Client: The target is the Halobacterial output domain-containing protein from Halobacteriales.

Target sequence: MQTPIETELTYRIDDDQSASEAVLDAVAERVGVDVLDLSTPLYDAVDPEALDAFYRTSGDERAATRVSFEYCGYEVTVSGDGTVALDAVAGGDARLG

Starting binder: MRIRVEIPYGEMDEKKPEIIRRLIAAGMSEEEAEEIVEEIFEKYKELLSKSKKGTLTIEFVDD

Predicted starting complex, target first:
């Protein structure tokens, strides 16, 4: 019905892309630029090869995992179930009320 | 039974034994608890080792 304005966006990781590629695509779409135009490399936030390996091996049914990190002003959450979620990281002064 | 933990990068080594103990207390065998925690933490540690920032969230589904 009525929902608050959502600041998060979710993406599904395609079978033919890596988790790091999905993060880049999601952030670029949210920012409104092409991936090549992102000013901050993903490596500054996480190791892309290790992120891909983490995702590739996260299918253990005894545990569901999520990893969260900040990238390009977003809190990025990569879930082992194949979802990338972006939530805008509010600056301390941006939400004076 | 569910056990959910959120582990900031810098607390990984300190929280590992506590998490293993909680899983054992919840009924998981010591061998299973050690296996699953070690595998997850090794991957997580490598993932964030360069930035040293971030949070791992695990939900253990122990039925």
């Amino acid at each position: 019905m009525q929902t608050p304005i959502e600041t998060e966006l979710t993406y599904r990781i395609d079978d033919d892309q890596s988790a790091s590629e999905a993060v880049l695509d999601a952030v670029a779409e949210r920012v409104g630029v092409d991936v090549l135009d992102l000013s901050t490399p993903l490596y500054d936030a996480v190791d892309p090869e290790a992120l891909d390996a983490f995702y590739r091996t996260s299918g253990d049914e005894r545990a569901a995992t999520r990893v969260s990190f900040e990238y390009c002003g977003y809190e990025v959450t990569v879930s082992g179930d194949g979802t990338v979620a972006l939530d805008a990281v509010a600056g301390g002064d941006a939400r004076l009320g | 039974m569910r056990i959910r933990v959120e582990i900031p990068y810098g607390e990984m080594d300190e929280k590992k034994p506590e998490i293993i103990r909680r899983l054992i207390a919840a009924g998981m065998s010591e061998e299973e608890a050690e296996e699953i925690v070690e595998e997850i933490f090794e991957k997580y540690k490598e993932l964030l080792s360069k930035s040293k920032k971030g949070t791992l969230t695990i939900e253990f589904v122990d039925d």

Consultant: All structures and outcomes here are predictions about the interface, and none has been confirmed by experiment.

Client: What do Thr55Gln and Thr57Trp do to the starting binder?

Consultant: The modelled interface is essentially unchanged, so the start remains our reference, the design to beat. Both positions lie on the binder's second strand and keep their backbone hydrogen bonds to target Ser68 and Arg66, respectively. Such bonds need no particular side chain, which may explain the tolerance. Trp57 also rests against that arginine, without evident benefit.

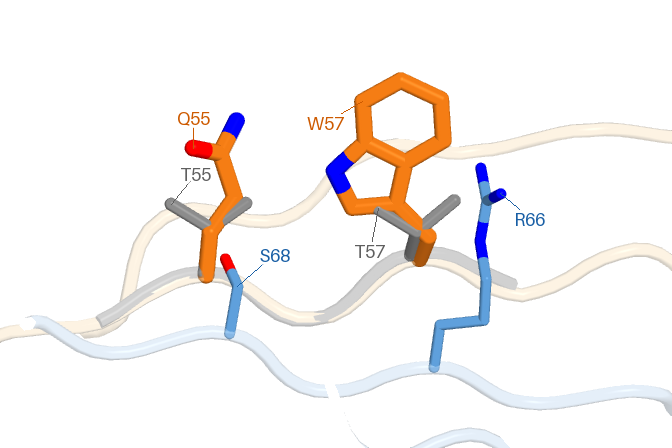
Thr57Trp and Thr55Gln beside target Arg66 and Ser68, with old side chains gray, new ones orange and target residues blue. Dashes in these pictures mark polar contacts in a single prediction; some don't hold up in repeat predictions, and the text doesn't count them.

Client: How about Lys50Phe with Thr55Phe?

Consultant: The modelled interface deteriorates. Binder loop residue 50 trades target Tyr43 for Asp47, while Phe55 keeps its backbone bond and lies against target Ser68 and Glu75. Binder Val61 loses its backbone bond to target Arg62. Greasy rings may suit these polar neighbours poorly, though neither substitution can be blamed alone.

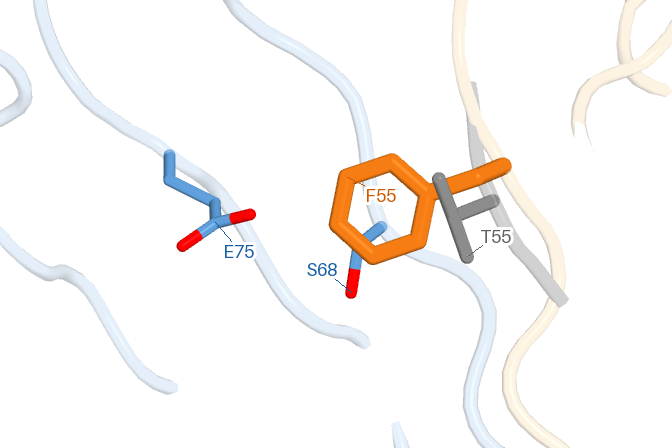
Thr55Phe with target Ser68 and Glu75.

Client: And Tyr44Ala with Leu47Val?

Consultant: This mutant improves the modelled interface and becomes the reference. Both side chains shrink on the binder's second helix. Val47 retains leucine's hydrophobic partners, target Val46, Ala50, Leu51, Phe54 and Val67, while position 44 only grazes the target before and after. Binder Lys50 gains target Val46, but several contacts disappear, including a backbone bond to target Asp47, so the contacts do not readily explain the gain.

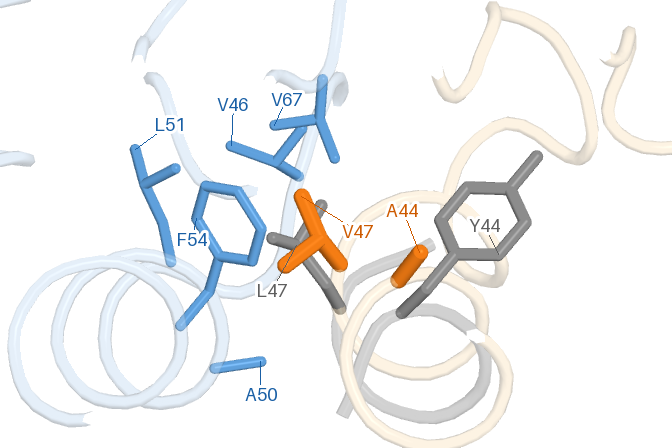
Leu47Val and Tyr44Ala with target Val46, Ala50, Leu51, Phe54 and Val67.

Client: What happens with Lys43Ile and Leu48Phe?

Consultant: The modelled interface holds level, and neither is kept. On the same helix, Ile43 gives up lysine's hydrogen bonds to target Thr57 but still touches it and adds target Phe54. Phe48 settles against target Val67, which leucine only brushed. Added packing may offset the lost bonds.

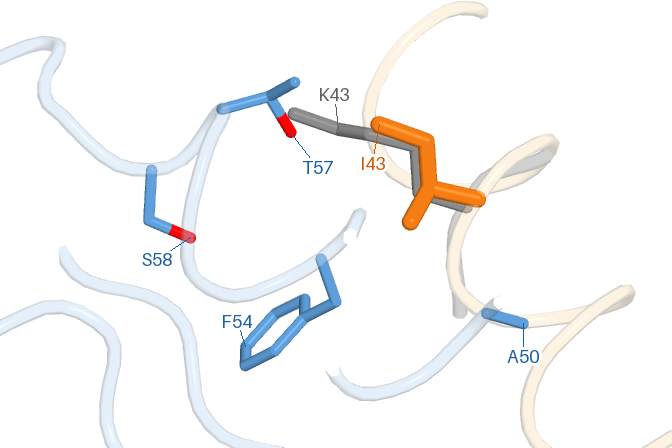
Lys43Ile with target Ala50, Phe54, Thr57 and Ser58.

Client: What about Met1Ser with Ile40Lys?

Consultant: The modelled interface improves, making this the new reference. Binder Ile40, on the second helix, simply leaned on target Thr65. Lysine keeps that contact and, on the target, also reaches Phe54, hydrogen-bonds to Thr57 and Ser58, and forms a salt bridge with Glu61. Its long stem and charged tip seem to suit this partly oily, partly polar site. Binder Leu48 now meets target Val67 and Phe69 too. Position 1 has no lasting target contact, so Lys40 is the likelier contributor, though it is not tested alone.

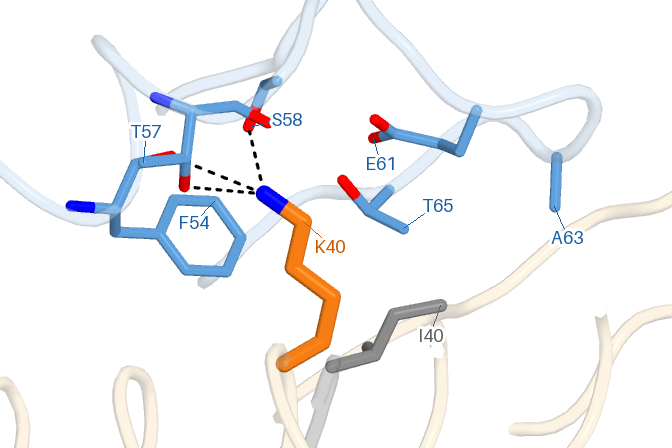
Ile40Lys with target Phe54, Thr57, Ser58, Glu61, Ala63 and Thr65.

Client: How do Lys40Tyr and Ala44Ser fare?

Consultant: With these, the modelled interface deteriorates. Tyr40 retains only target Thr65, losing lysine's hydrogen bonds and salt bridge, while Ser44 remains at the margin. The loss of that polar network is a plausible cause.

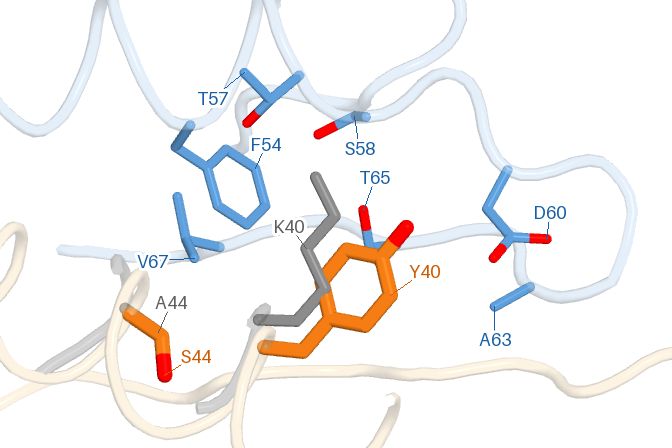
Lys40Tyr and Ala44Ser with target Phe54, Thr57, Ser58, Thr65 and Val67.

Client: And Ile58Val with Phe60Val?

Consultant: There is little change in the modelled interface, so the reference stands. On the binder's second strand, Val58 still meets target Thr65, but Val60 loses target Ala63 and scarcely reaches Arg62. Binder Leu23 and Met28 pick up those two residues, perhaps compensating.

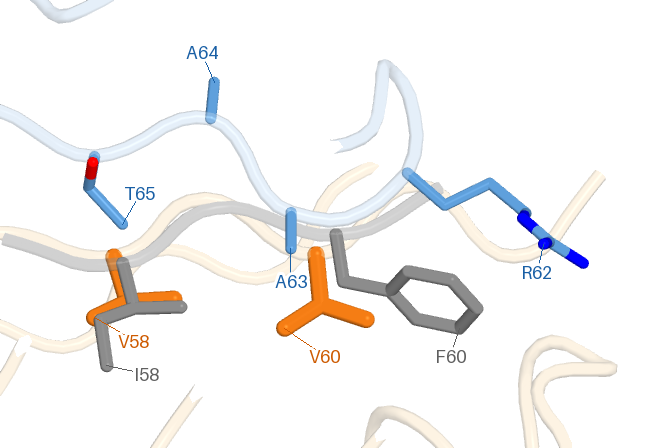
Ile58Val and Phe60Val with target Arg62, Ala63, Ala64 and Thr65.

Client: What comes of Lys40Ile with Thr55Val?

Consultant: The modelled interface deteriorates. Val55 preserves the backbone bond to target Ser68, while Ile40 is back to touching only target Thr65. Both mutants that remove this lysine lose its polar bonds and fare worse, which strengthens the case for it, although each carries a second substitution.

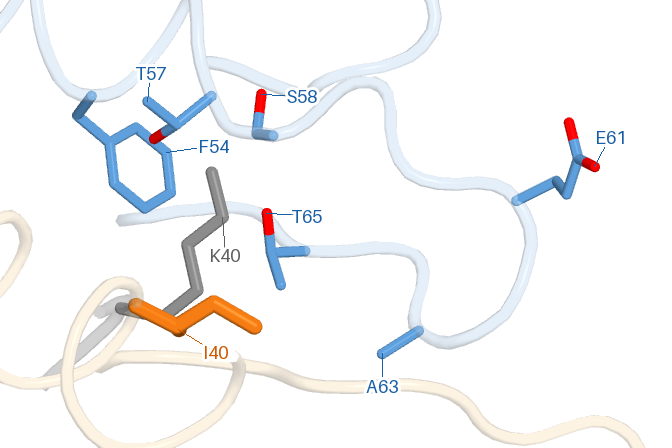
Lys40Ile with target Phe54, Thr57, Ser58, Glu61, Ala63 and Thr65.

Client: What about Leu48Ser and Phe60Leu?

Consultant: Together they make the modelled interface deteriorate. Small, polar Ser48 abandons target Val67 and Phe69, and Leu60 keeps target Arg62 but loses Ala63. New hydrogen bonds from binder Tyr9 and Thr55 to target Ser68 apparently cannot replace the hydrophobic packing.

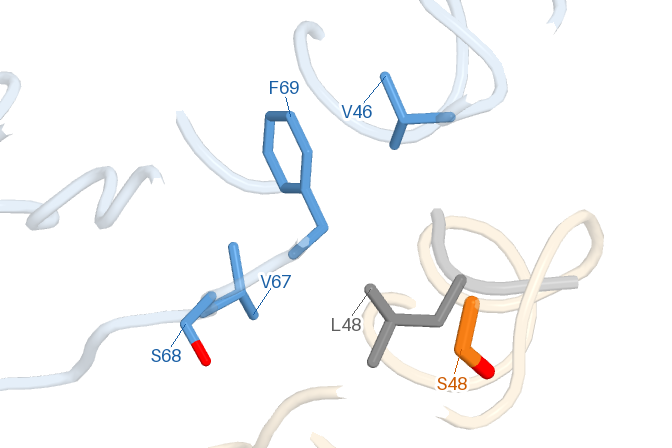
Leu48Ser with target Val46, Val67, Ser68 and Phe69.

Client: And Ile36Met with Leu48Ile?

Consultant: The modelled interface deteriorates sharply. Ile48 loses target Val67 and only skims Ser68 and Phe69, while Met36, on the same helix, switches from target Glu61 to Ala63. Binder Val47 also loses target Val67 and its backbone bond to Asp47. Isoleucine branches closer to the backbone than leucine, so shape may matter at position 48, but Met36 could share the blame.

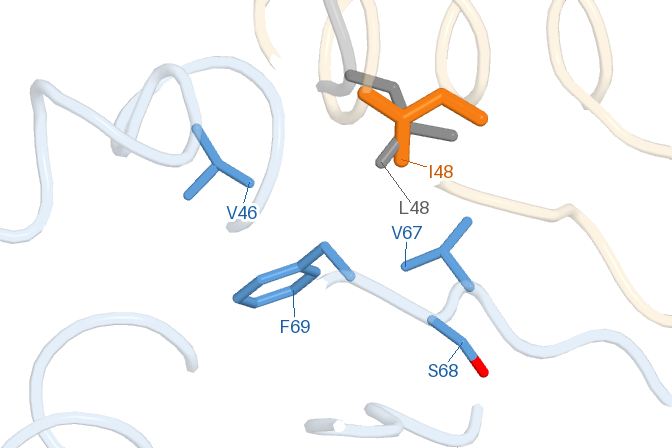
Leu48Ile with target Val46, Val67, Ser68 and Phe69.

Client: How does the mutant with Val47Leu and Lys53Trp compare?

Consultant: It brings a large deterioration in the modelled interface. Leu47 covers valine's hydrophobic patch plus target Phe54, but loses the backbone bond to target Asp47. In the binder's loop, Trp53 lies on target Phe69 and Glu70, where lysine hardly reached Glu70. The extra bulk may disturb how the binder sits, but the contacts do not account for so large a drop.

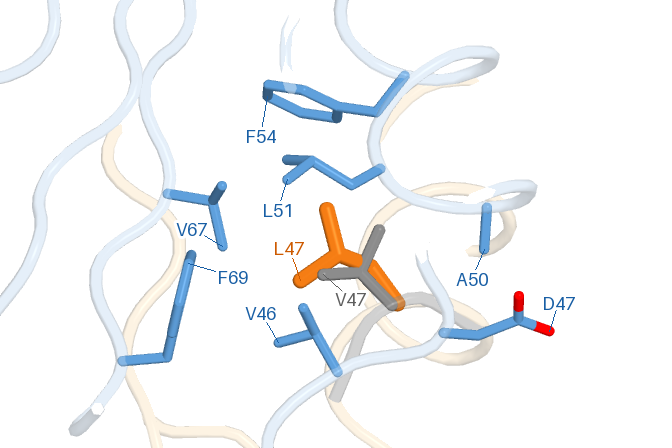
Val47Leu with target Val46, Asp47, Ala50, Leu51, Phe54 and Val67.

Client: What do Arg4Ser and Ala44Leu do?

Consultant: The modelled interface deteriorates. Ser4, on the binder's first strand, removes a positive charge near target Arg66, and Leu44 reaches target Phe54 and Val67. However, binder Val47 loses target Val67, binder Leu48 loses target Phe69, and binder Lys40 loses its bond to target Ser58. A larger residue at 44 may displace its neighbours.

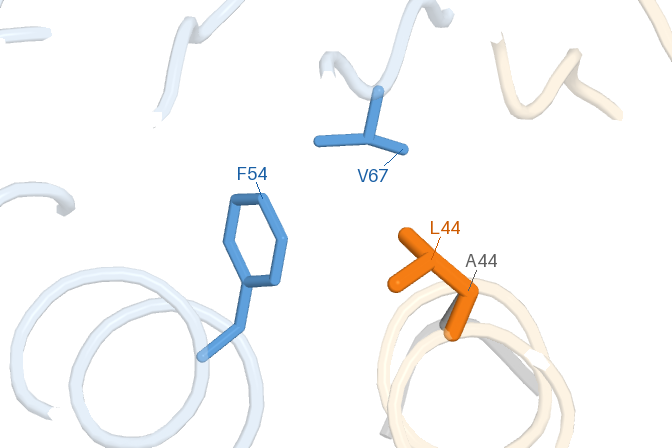
Ala44Leu with target Phe54 and Val67.

Client: And Leu56Phe with Glu59Lys?

Consultant: The modelled interface comes out about even, and the reference stays. Along the binder's second strand, position 56 moves from target Phe54 to Thr65. Lys59 forfeits the salt bridge to target Arg66 but keeps the backbone bond to target Ala64, suggesting that this bridge is dispensable.

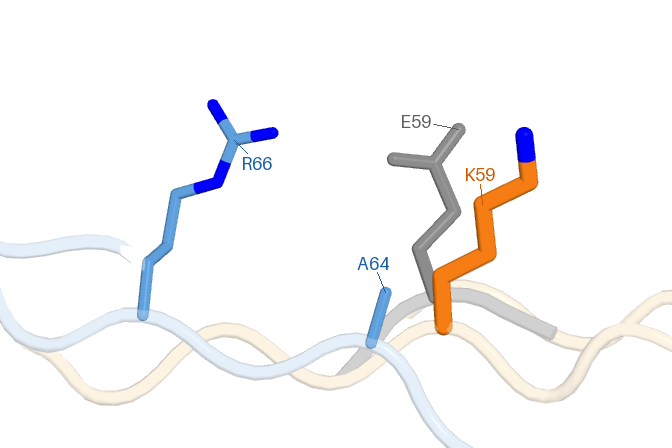
Glu59Lys with target Ala64 and Arg66.

Client: What about Val5Leu with Leu48Phe?

Consultant: The modelled interface improves, and this mutant takes over as the reference. Phe48 spans target Val46 and Val67, where leucine met Val67 and Phe69, and binder Ser51 gains target Ala45. Position 5, on the first strand, makes no persistent target contact either way. The ring plausibly suits this hydrophobic patch, yet it brought no net gain alongside Lys43Ile in an earlier reference, so Leu5 or the surrounding sequence may matter.

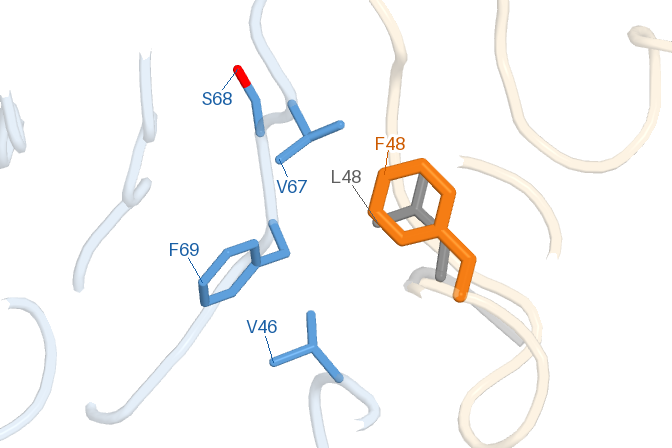
Leu48Phe with target Val46, Val67, Ser68 and Phe69.

Client: How do Leu56Ile and Phe60Tyr turn out?

Consultant: Here the modelled interface deteriorates. Ile56 leaves target Phe54 for Val67. Tyr60 keeps phenylalanine's contacts with target Arg62 and Ala63 and adds a hydrogen bond to that arginine. The contacts offer no clear cause, since position 56 has left Phe54 before without a net cost.

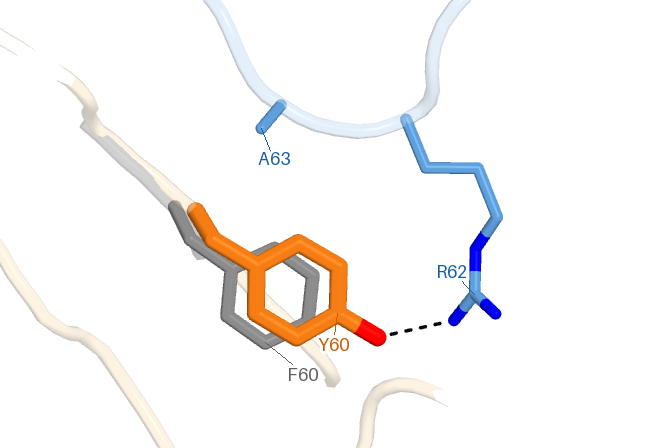
Phe60Tyr with target Arg62 and Ala63.

Client: And Lys43Ile with Thr57Ile?

Consultant: The modelled interface is much the same, so neither carries forward. Ile43 keeps target Phe54 but lets go of target Thr57. The binder's own residue 57 retains both its backbone bond and its packing with target Arg66, again suggesting a tolerant position.

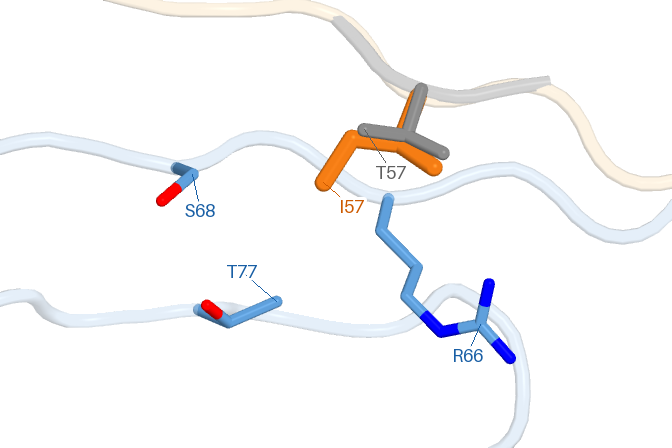
Thr57Ile with target Arg66, Ser68 and Thr77.

Client: What follows from Arg4Asp and Lys43Ser?

Consultant: No appreciable change in the modelled interface, and the reference holds. Asp4 turns a like-charge pairing with target Arg66 into a salt bridge, while the short Ser43 loses target Thr57 and nearly loses Phe54. The effects may cancel, or both may be small.

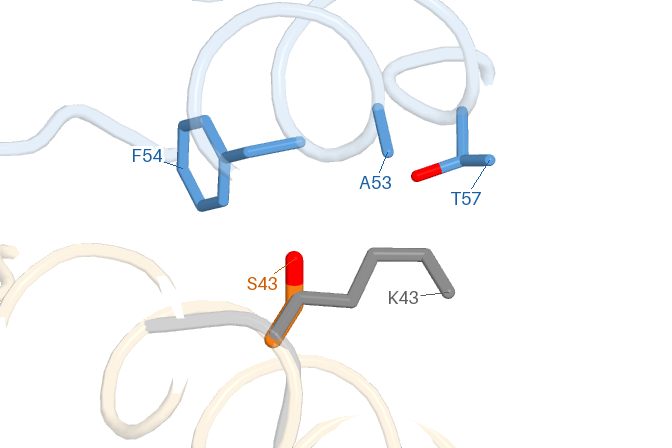
Lys43Ser with target Ala53, Phe54 and Thr57.

Client: What about Arg4His with Glu39Asp?

Consultant: The modelled interface stays about level, and neither is adopted. His4 eases the charge conflict with target Arg66 but hardly touches it, and helix residue 39 only brushes target Thr57 with either side chain. That repulsion seems to cost little.

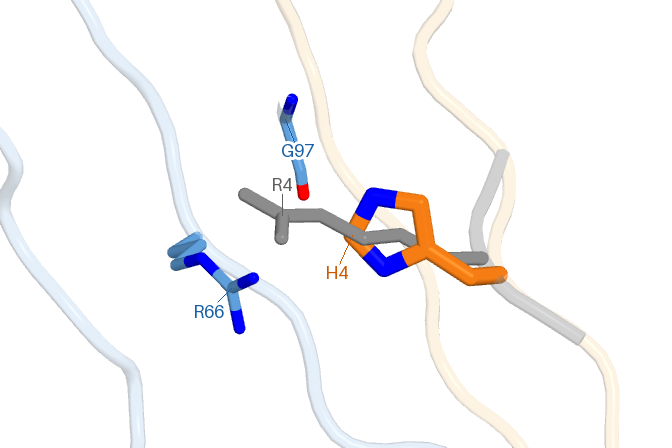
Arg4His with target Arg66 and Gly97.

Client: Which design is best overall?

Consultant: The one carrying Met1Ser, Val5Leu, Ile40Lys, Tyr44Ala, Leu47Val and Leu48Phe. Its modelled interface improves greatly on the start and is predicted with confidence.

Final binder: SRIRLEIPYGEMDEKKPEIIRRLIAAGMSEEEAEEIVEEKFEKAKEVFSKSKKGTLTIEFVDD

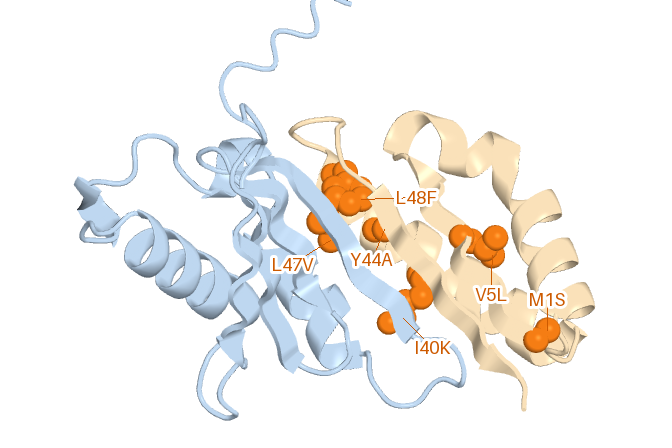
The final complex, with the target pale blue, the binder pale orange and side chains that differ from the start as orange spheres.

Client: So what does this target want from a binder?

Consultant: The predictions favor a strand and a helix working together. Binder positions 55, 57 and 59 pair through the backbone with target Ser68, Arg66 and Ala64. They accept several side chains, and adjusting charges around target Arg66 brings no evident gain. At binder position 60, phenylalanine covers target Arg62 and Ala63; the valine mutant holds level, while those with leucine or tyrosine fare worse.

On the helix, they favor lysine at 40, reaching target Ser58 and Glu61, and a small alanine at 44. A compact valine at 47 fits against target Val46, Ala50 and Leu51, with phenylalanine or leucine at 48 against target Val67. Binder position 43 is more forgiving.

The predictions argue against isoleucine or tyrosine at 40, extra bulk at 44 or 47, serine or isoleucine at 48, and aromatic rings at 50, 53 or 55. Because the substitutions come in pairs, each of these preferences is an inference.